A minibinder on the loops and basic helix of ferredoxin

The binder covered two parts of its target, ferredoxin. One was a patch of cysteine-rich loops with exposed nonpolar side chains and a charged rim. The other was a helix near the C-terminus, where a nonpolar stripe ran among lysines and arginines.

Target sequence: MNHAQLIDRIDAVLPQTQCTQCGFEGCRPYARALAAGETLINRCPPGGDAGVAKLAAVLDTPVLPLDESCGQPGPLLLAVIDEAHCIGCTLCIRACPVDAILGANKFMHTVIPDLCSGCDLCIAPCPVDCITMVDAGREWTQADADAARTRHEQRAQRLQRQALEKEERLRLASVKAAKANEPADAAPTTMPISAGSAAATPPGAASADDAKKAAIAQALERARARRQKNSPQD

Starting minibinder, 83 residues: MKSKEELAKEALEFAFENFPELFDKLDEEGIDELVDAVLSLPDDPDPDTAYSFTNDESDLVFVIVYDEEDDEVMAFLGLKKKN

Here is the predicted structure of the unmutated complex.
Amino acid sequence: MNHAQLIDRIDAVLPQTQCTQCGFEGCRPYARALAAGETLINRCPPGGDAGVAKLAAVLDTPVLPLDESCGQPGPLLLAVIDEAHCIGCTLCIRACPVDAILGANKFMHTVIPDLCSGCDLCIAPCPVDCITMVDAGREWTQADADAARTRHEQRAQRLQRQALEKEERLRLASVKAAKANEPADAAPTTMPISAGSAAATPPGAASADDAKKAAIAQALERARARRQKNSPQD
Amino acid sequence: MKSKEELAKEALEFAFENFPELFDKLDEEGIDELVDAVLSLPDDPDPDTAYSFTNDESDLVFVIVYDEEDDEVMAFLGLKKKN
């Protein structure tokens, strides 16, 4: 059996929860390290003692007890988003390794229960702490693992594509900035304070949006003025 | 990256457009705090980090997220979760 085939056999045994509890950046990185003899078979709590036994058989090595430093095995959990407190920032979507969270900017998010692997990686990124884990009331099957592997692979391809697109946008932005080049060693921005001197825009029901935009503009002017006072290098 | 003043303008407009009821609770000092929060971001904000700002006298949370794909800052207004 060649090295690549060994990695595939190891990865096929892993639960595909993609939780990183083993200390690796996903199930396949852990499988690769196992195939290279760089780590031990006992670092996957979601796989449990049964998973350790399967890995031991693939690698022809003695069974080990689970490494408690990687966490504890337990029932399958599901992430639940408190939609009343969700602010729609999408950070939980970005953190989900198996694309189990549905949502968009400024809309409440929800976890798709059948897709969630129970990894809890979405909890820490949530800035309003509105995500909790509950008992799924079911088992994580091989079919779930295979589907989660596919979604994780599709996510990796999406992230790679997004990274390439970002590099191109930054390159184009750098070209534009170079063409608009400002003098080196220039003092802080010299943009004048707007001539809209404290105009009290009268608010009304029909102009509520205008009043709020004026309040924003005034706040920006106040911030600019504070920075000028705190920078005597005029 | 856009200037932080441009980002602050966009962030306040985002908050006003998307959280109008919470934005209406802000007085001049609250709006100034949101502007200053955006202006206080590091020069290279981590897009995977939400920068949260709170005030002891209010239930409001200002959550600032940098969207590197569009070079935008979104300011989310939320309420502190009570246990």

All structures were computed, and changes in binding were judged from a model's predictions without laboratory measurement. A script made each mutant by editing the best design so far, called the parent sequence.

The first mutant combined Asp36→Gln and Val65→Phe. Asp36 had formed a salt bridge with target Arg226, and Val65, on the binder's second strand, had rested against target Leu91. The pair was predicted to impair binding. No reliable complex emerged, so a lost charge pair and crowding by the ring remained only possible explanations.

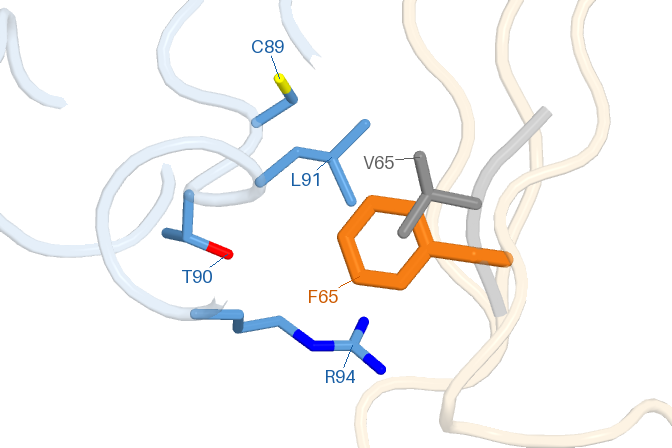
Val65→Phe near target Cys89, Thr90, Leu91 and Arg94, with the old side chain gray, the new one orange and target residues blue. These views use one predicted model apiece and draw its polar contacts as dashes; the discussion ignores those that don't recur across predictions.

Val65→Phe was tried again with Glu5→Asn and Glu68→Asp, whose glutamates had paired with target Arg224 and Lys166, respectively. This mutant was a poorer predicted binder, with an uncertain placement. The shared edit suggested limited room beside target Leu91, although removing one acid and shortening another could also have mattered.

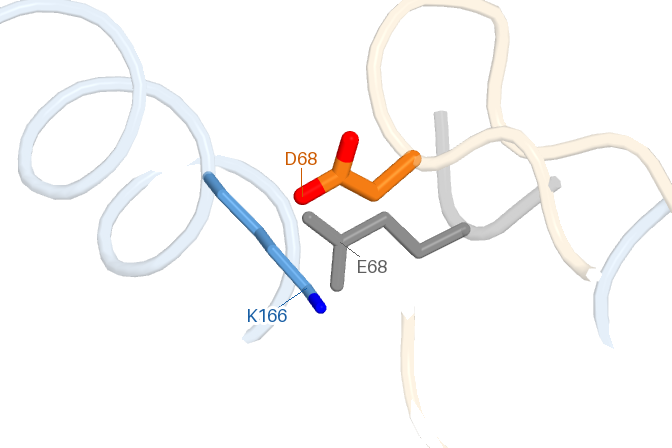
Glu68→Asp beside target Lys166.

Glu28→Tyr, Leu39→Tyr and Phe76→Ile came next. The original residues had touched target Arg222, Arg227 and the Ile87–Cys89 loop, respectively. By the model, the mutant was less likely to bind. It had no dependable pose from which to separate the effects of the added and removed rings.

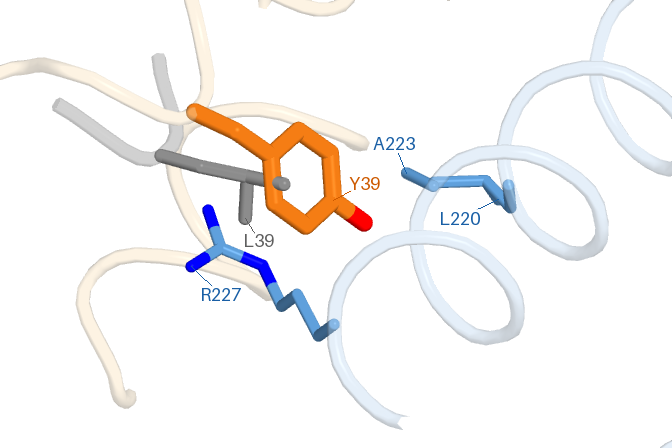
Leu39→Tyr, laid onto the parent's pose, near target Leu220, Ala223 and Arg227.

Asn18→Glu and Phe76→Val changed a hydrogen-bond partner of target Lys106 and the ring lying on the neighboring target loop. A weaker binder was expected, and the model could not place it confidently. Valine may have been too short to cover the loop as phenylalanine had.

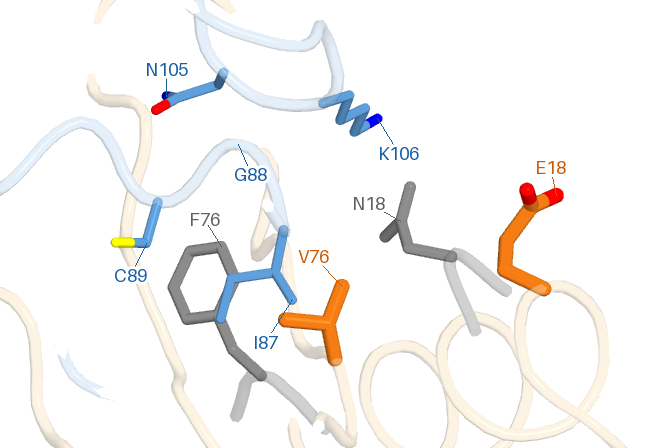
Phe76→Val and Asn18→Glu with target Ile87, Gly88, Cys89 and Lys106.

Another mutant joined Phe76→Val to Glu13→Ile and Asp36→Glu. Glu13 had grazed target Ile216, while Asp36 had paired with target Arg226. These edits were predicted to impair binding and left the pose unresolved. Loss of the ring was again a plausible cause, though it was not tested alone.

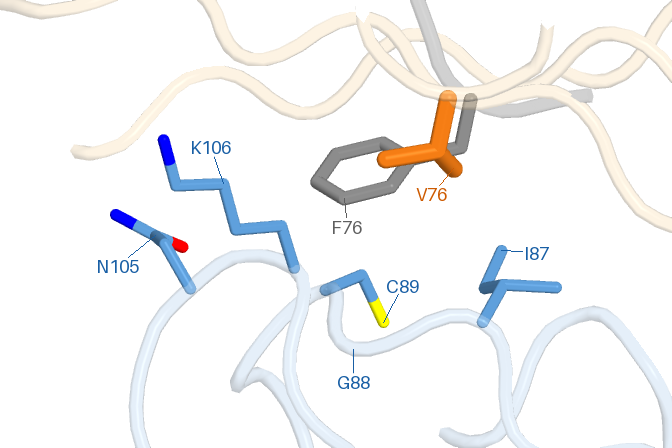
Phe76→Val, laid onto the parent's pose, beside target Ile87, Gly88 and Cys89.

Leu39→Asp and Met74→Lys put charges where nonpolar side chains had met target Arg227 and Asn105, respectively. The mutant was a far better predicted binder and became the parent sequence. In a shifted pose, Lys74 lay against target Asn105 and Lys106, while Asp39 had no consistent partner. Binder Phe14 and Phe19 reached target Ile87, and binder Asp67 met target Asn105, as the third helix let go of target Leu220 and Arg222. Fuller burial of Ile87 may explain the gain, but neither edit could be credited separately.

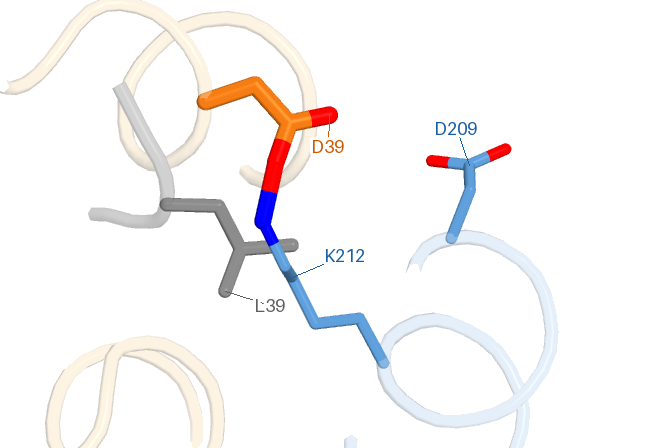
Leu39→Asp near target Asp209 and Lys212, with the old binder laid onto the new pose.

Asp24→Trp, Val35→Thr and Val63→Leu followed. Only Val63 had been in steady contact, with target Ile87 and Pro127. The mutant was much less likely to bind, by the model. The binder moved, Leu63 met target Cys89 and Leu91 instead, and binder Lys80 left target Asp129. Trp24 found no partner, and Thr35 only brushed target Arg227. Leucine may have fitted poorly into the space that valine had filled.

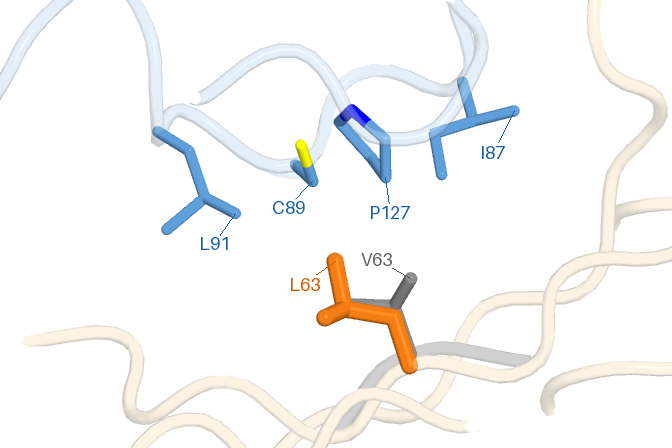
Val63→Leu among target Ile87, Cys89, Leu91 and Pro127, with the old binder laid onto the new pose.

Phe19→Arg, Lys74→Ala and Phe76→Arg all faced the loops. Phe19 had touched target His85 and Ile87, the other two had shared target Asn105 and Lys106, and Phe76 had also covered target Ile87–Cys89. The result was expected to be a weaker binder. Arg19 and Ala74 were disengaged, while Arg76 kept only target Ile87, hydrogen-bonding to its backbone. The altered pose added salt bridges to the target helix, but these apparently did not repay the nonpolar cover lost from the loops.

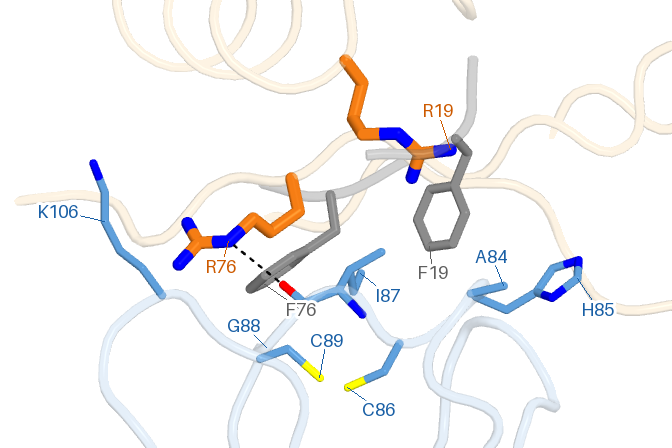
Phe76→Arg and Phe19→Arg around target Ala84–Cys89 and Lys106.

Phe16→Glu, Asp56→Pro and Leu79→Lys altered two residues without steady contacts and a leucine that had skimmed target His85 and Val128. They were predicted to improve binding and were carried forward. The pose changed, with Glu16 lying along target Ala223 and Arg227 and pairing with Arg226, and binder Phe23 settling on target Leu220 and Ala223. Pro56 stayed clear and Lys79 remained marginal. An acid plausibly suited this basic helix, though the repacking could have mattered as much.

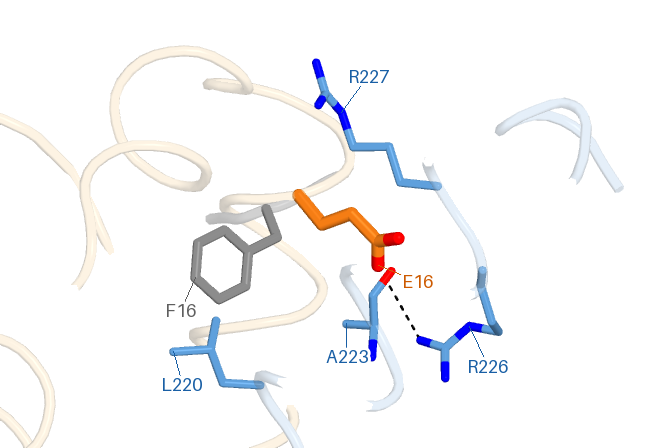
Phe16→Glu beside target Leu220, Ala223, Arg226 and Arg227.

Leu26→Glu was paired with Asp71→Lys. Leu26 had touched target Leu220 and made a backbone hydrogen bond to target Arg224; Asp71 had scarcely reached target Arg169. Predicted binding was about unchanged, and the parent sequence stayed. Glu26 lost contact as the binder shifted, but Lys71 paired with target Glu165 and binder Asp32 with target Arg222, perhaps offsetting the losses.

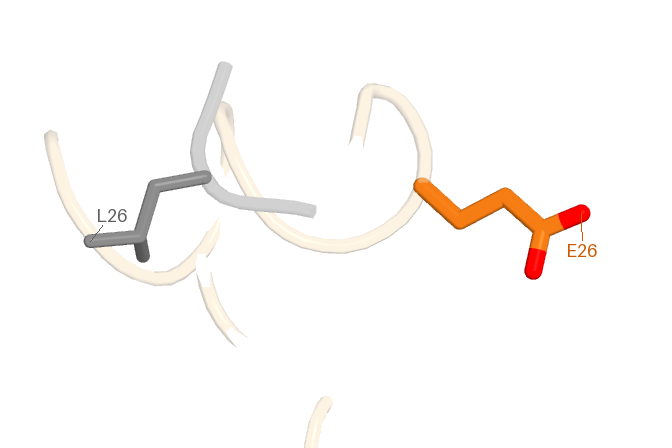
Leu26→Glu, with the old binder laid onto the new pose and no target residue near enough to draw.

Ile31→Tyr enlarged a residue seated on target Ile216, Ala217 and Leu220, while Lys79→Leu restored leucine at the fringe of target His85 and Val128. This made a poorer predicted binder. Both positions kept their neighbors, so local contacts did not explain the decline, although binder Asp24 lost its salt bridge to target Arg227.

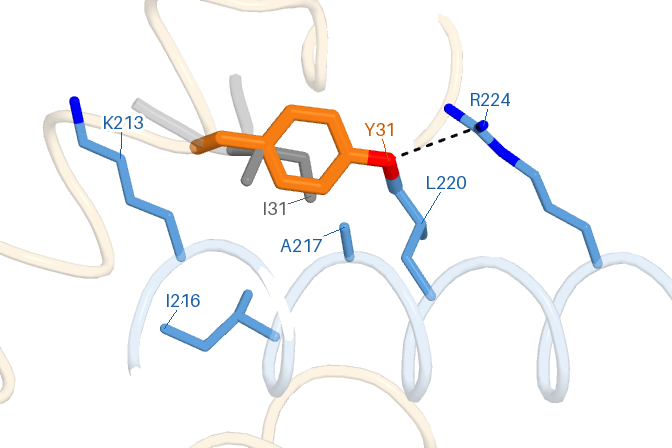
Ile31→Tyr against target Ile216, Ala217 and Leu220.

Lys9→Glu, Ser52→Ile and Lys74→Glu were made together. The lysines had touched target Ala219 and Lys106, respectively, and the serine had just reached target Pro127. Expected to be a stronger binder, this mutant became the parent sequence. In the adjusted pose, both glutamates kept those contacts, Glu9 added a salt bridge to target Arg222, and Ile52 packed against the proline. Better charge matching and a fuller nonpolar contact were both plausible contributors.

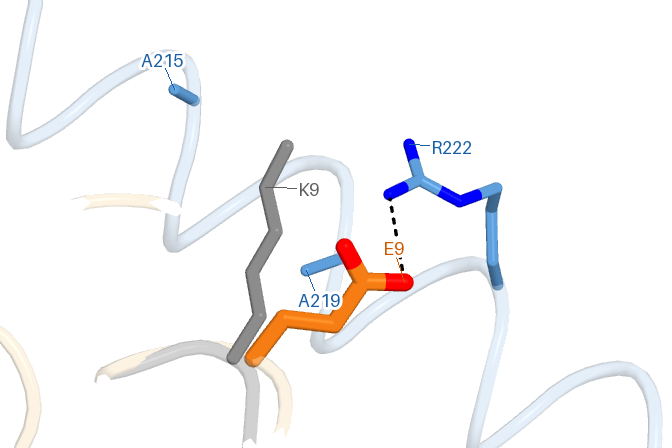
Lys9→Glu near target Ala215, Ala219 and Arg222.

Pro20→Lys, Phe76→Val and Lys81→Glu came next. The backbone of Pro20 had hydrogen-bonded to target Arg227, and Phe76 had covered target Ile87–Cys89 and Lys106. Lys81 had paired with target Asp82, touched His85 and Cys130, and shared a backbone hydrogen bond with Val128. The edits were predicted to impair binding severely, and no trustworthy pose remained. Removing the ring and reversing a paired charge were the likeliest causes.

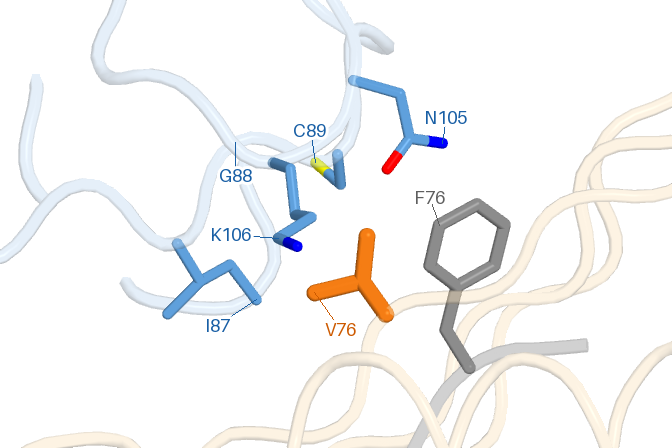
Phe76→Val beside target Ile87, Gly88, Cys89 and Lys106.

Glu16→Ile, Val35→Ile and Phe76→Met changed the partner of target Arg226, a valine against target Lys212, Lys213 and Ile216, and the loop-covering ring. The mutant was a far poorer predicted binder. The pose shifted, leaving Ile16 on target Leu220 and Ala223, and Ile35 on target Lys213 and Ile216. Met76 still covered the loop, but target Lys106 lost both its contact there and its hydrogen bond to the backbone of binder Ala75. A flexible chain may have been an inadequate substitute for a flat ring.

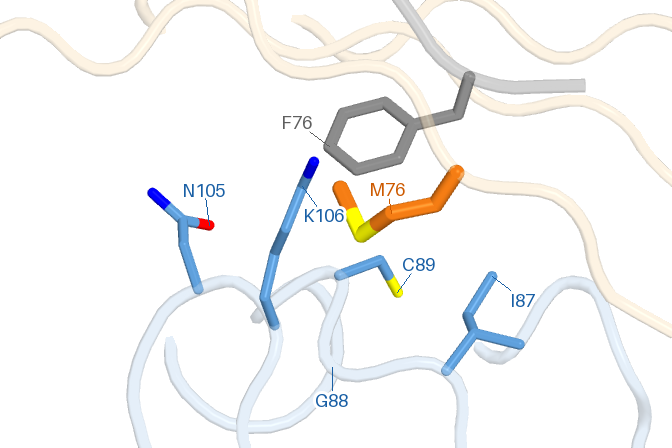
Phe76→Met with target Ile87, Gly88, Cys89, Asn105 and Lys106.

Glu16→Gly and Lys80→Ile removed the charges paired with target Arg226 and Asp129, while Tyr66→Ala trimmed a residue whose backbone had bonded to target Arg94. By the model, binding was about as likely as before, and the parent sequence was retained. Gly16 lost contact, Ala66 kept the backbone bond, and Ile80 lay on target Val128 and Asp129. The two salt bridges seemed dispensable, or were offset by a new one between binder Glu68 and target Arg94.

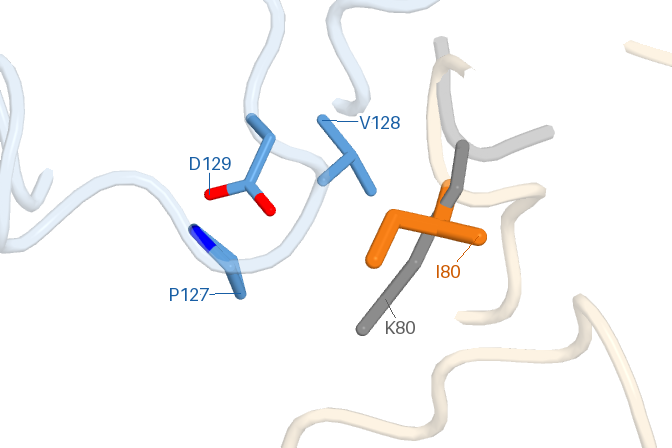
Lys80→Ile near target Pro127, Val128 and Asp129.

Glu68→Lys and Lys81→Glu reversed two charges, one in glancing contact with target Gln162 and the other paired with target Asp82. A weaker binder was expected. Lys68 remained peripheral. Glu81 kept its packing and backbone bond but set its negative charge beside target Asp82, and binder Lys80 lost its bridge to target Asp129. Repulsion at this acidic edge was the likely reason.

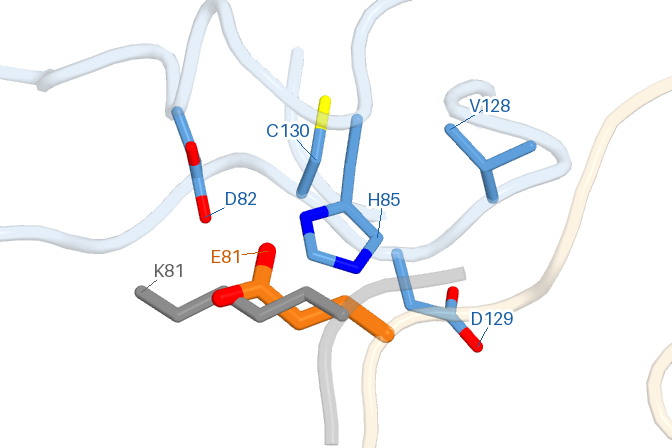
Lys81→Glu among target Asp82, His85, Val128, Asp129 and Cys130.

Phe14→Glu, Asp71→Asn and Lys81→His replaced a ring on target Ile87 and Lys106, an acid with no steady contact, and the partner of target Asp82. They were predicted to impair binding greatly. Glu14 paired with target Lys106 but left Ile87, His81 offered target Asp82 a hydrogen bond in place of the salt bridge, and Asn71 stayed unengaged. As the pose moved, binder Val63 also left target Ile87, and binder Glu10 and Glu74 left target Lys106. Uncovering the isoleucine and losing the charge at position 81 probably both contributed.

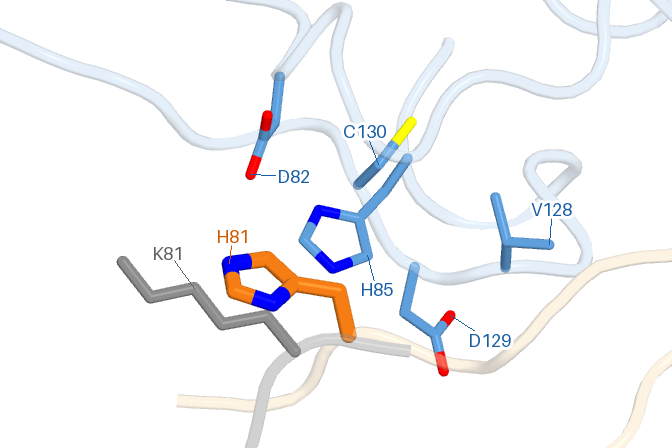
Lys81→His among target Asp82, His85, Val128, Asp129 and Cys130.

The best design overall was the twelfth mutant, a far better predicted binder than the start, with a confidently modelled interface. It carried Lys9→Glu, Phe16→Glu, Leu39→Asp, Ser52→Ile, Asp56→Pro, Met74→Glu (by way of lysine) and Leu79→Lys.

Final sequence: MKSKEELAEEALEFAEENFPELFDKLDEEGIDELVDAVDSLPDDPDPDTAYIFTNPESDLVFVIVYDEEDDEVEAFLGKKKKN

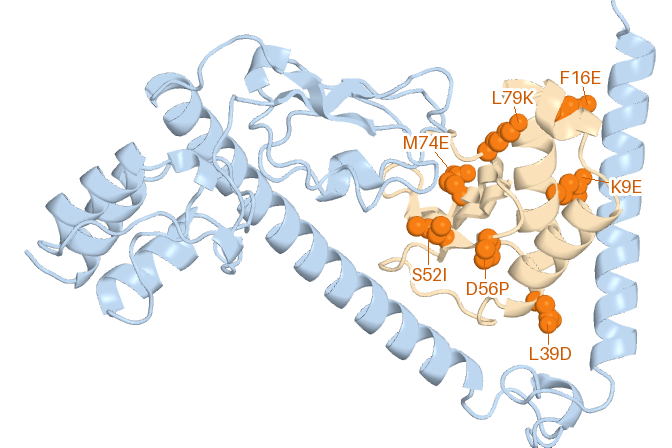
The final complex, with the target pale blue, the binder pale orange and side chains that differ from the start as orange spheres.

On the target's loops, the predictions favored nonpolar cover: aromatic binder residues Phe14, Phe19 and Phe76 around target Ile87, compact valines at binder positions 63 and 65, and Ile52 against target Pro127. Every mutant lacking Phe76 was a poorer predicted binder, although each carried other edits. At the rim, the favored design set binder Lys81 against target Asp82 and binder Glu10 against target Lys106, while position 74 accepted either lysine or glutamate.

Along the target's helix, the predictions favored a nonpolar center bordered by acids. Binder Leu12, Phe23, Ile31, Leu34 and Val35 covered target Ile216 and Leu220, while binder Glu9, Glu16, Asp24, Asp32 and Asp39 paired with the surrounding arginines and lysines, though Glu16 appeared replaceable. The combinations that the model disfavored included those that enlarged binder positions 31, 63 or 65, replaced Val35, exchanged the loop-facing rings for smaller or charged side chains, or took the positive charge from position 81.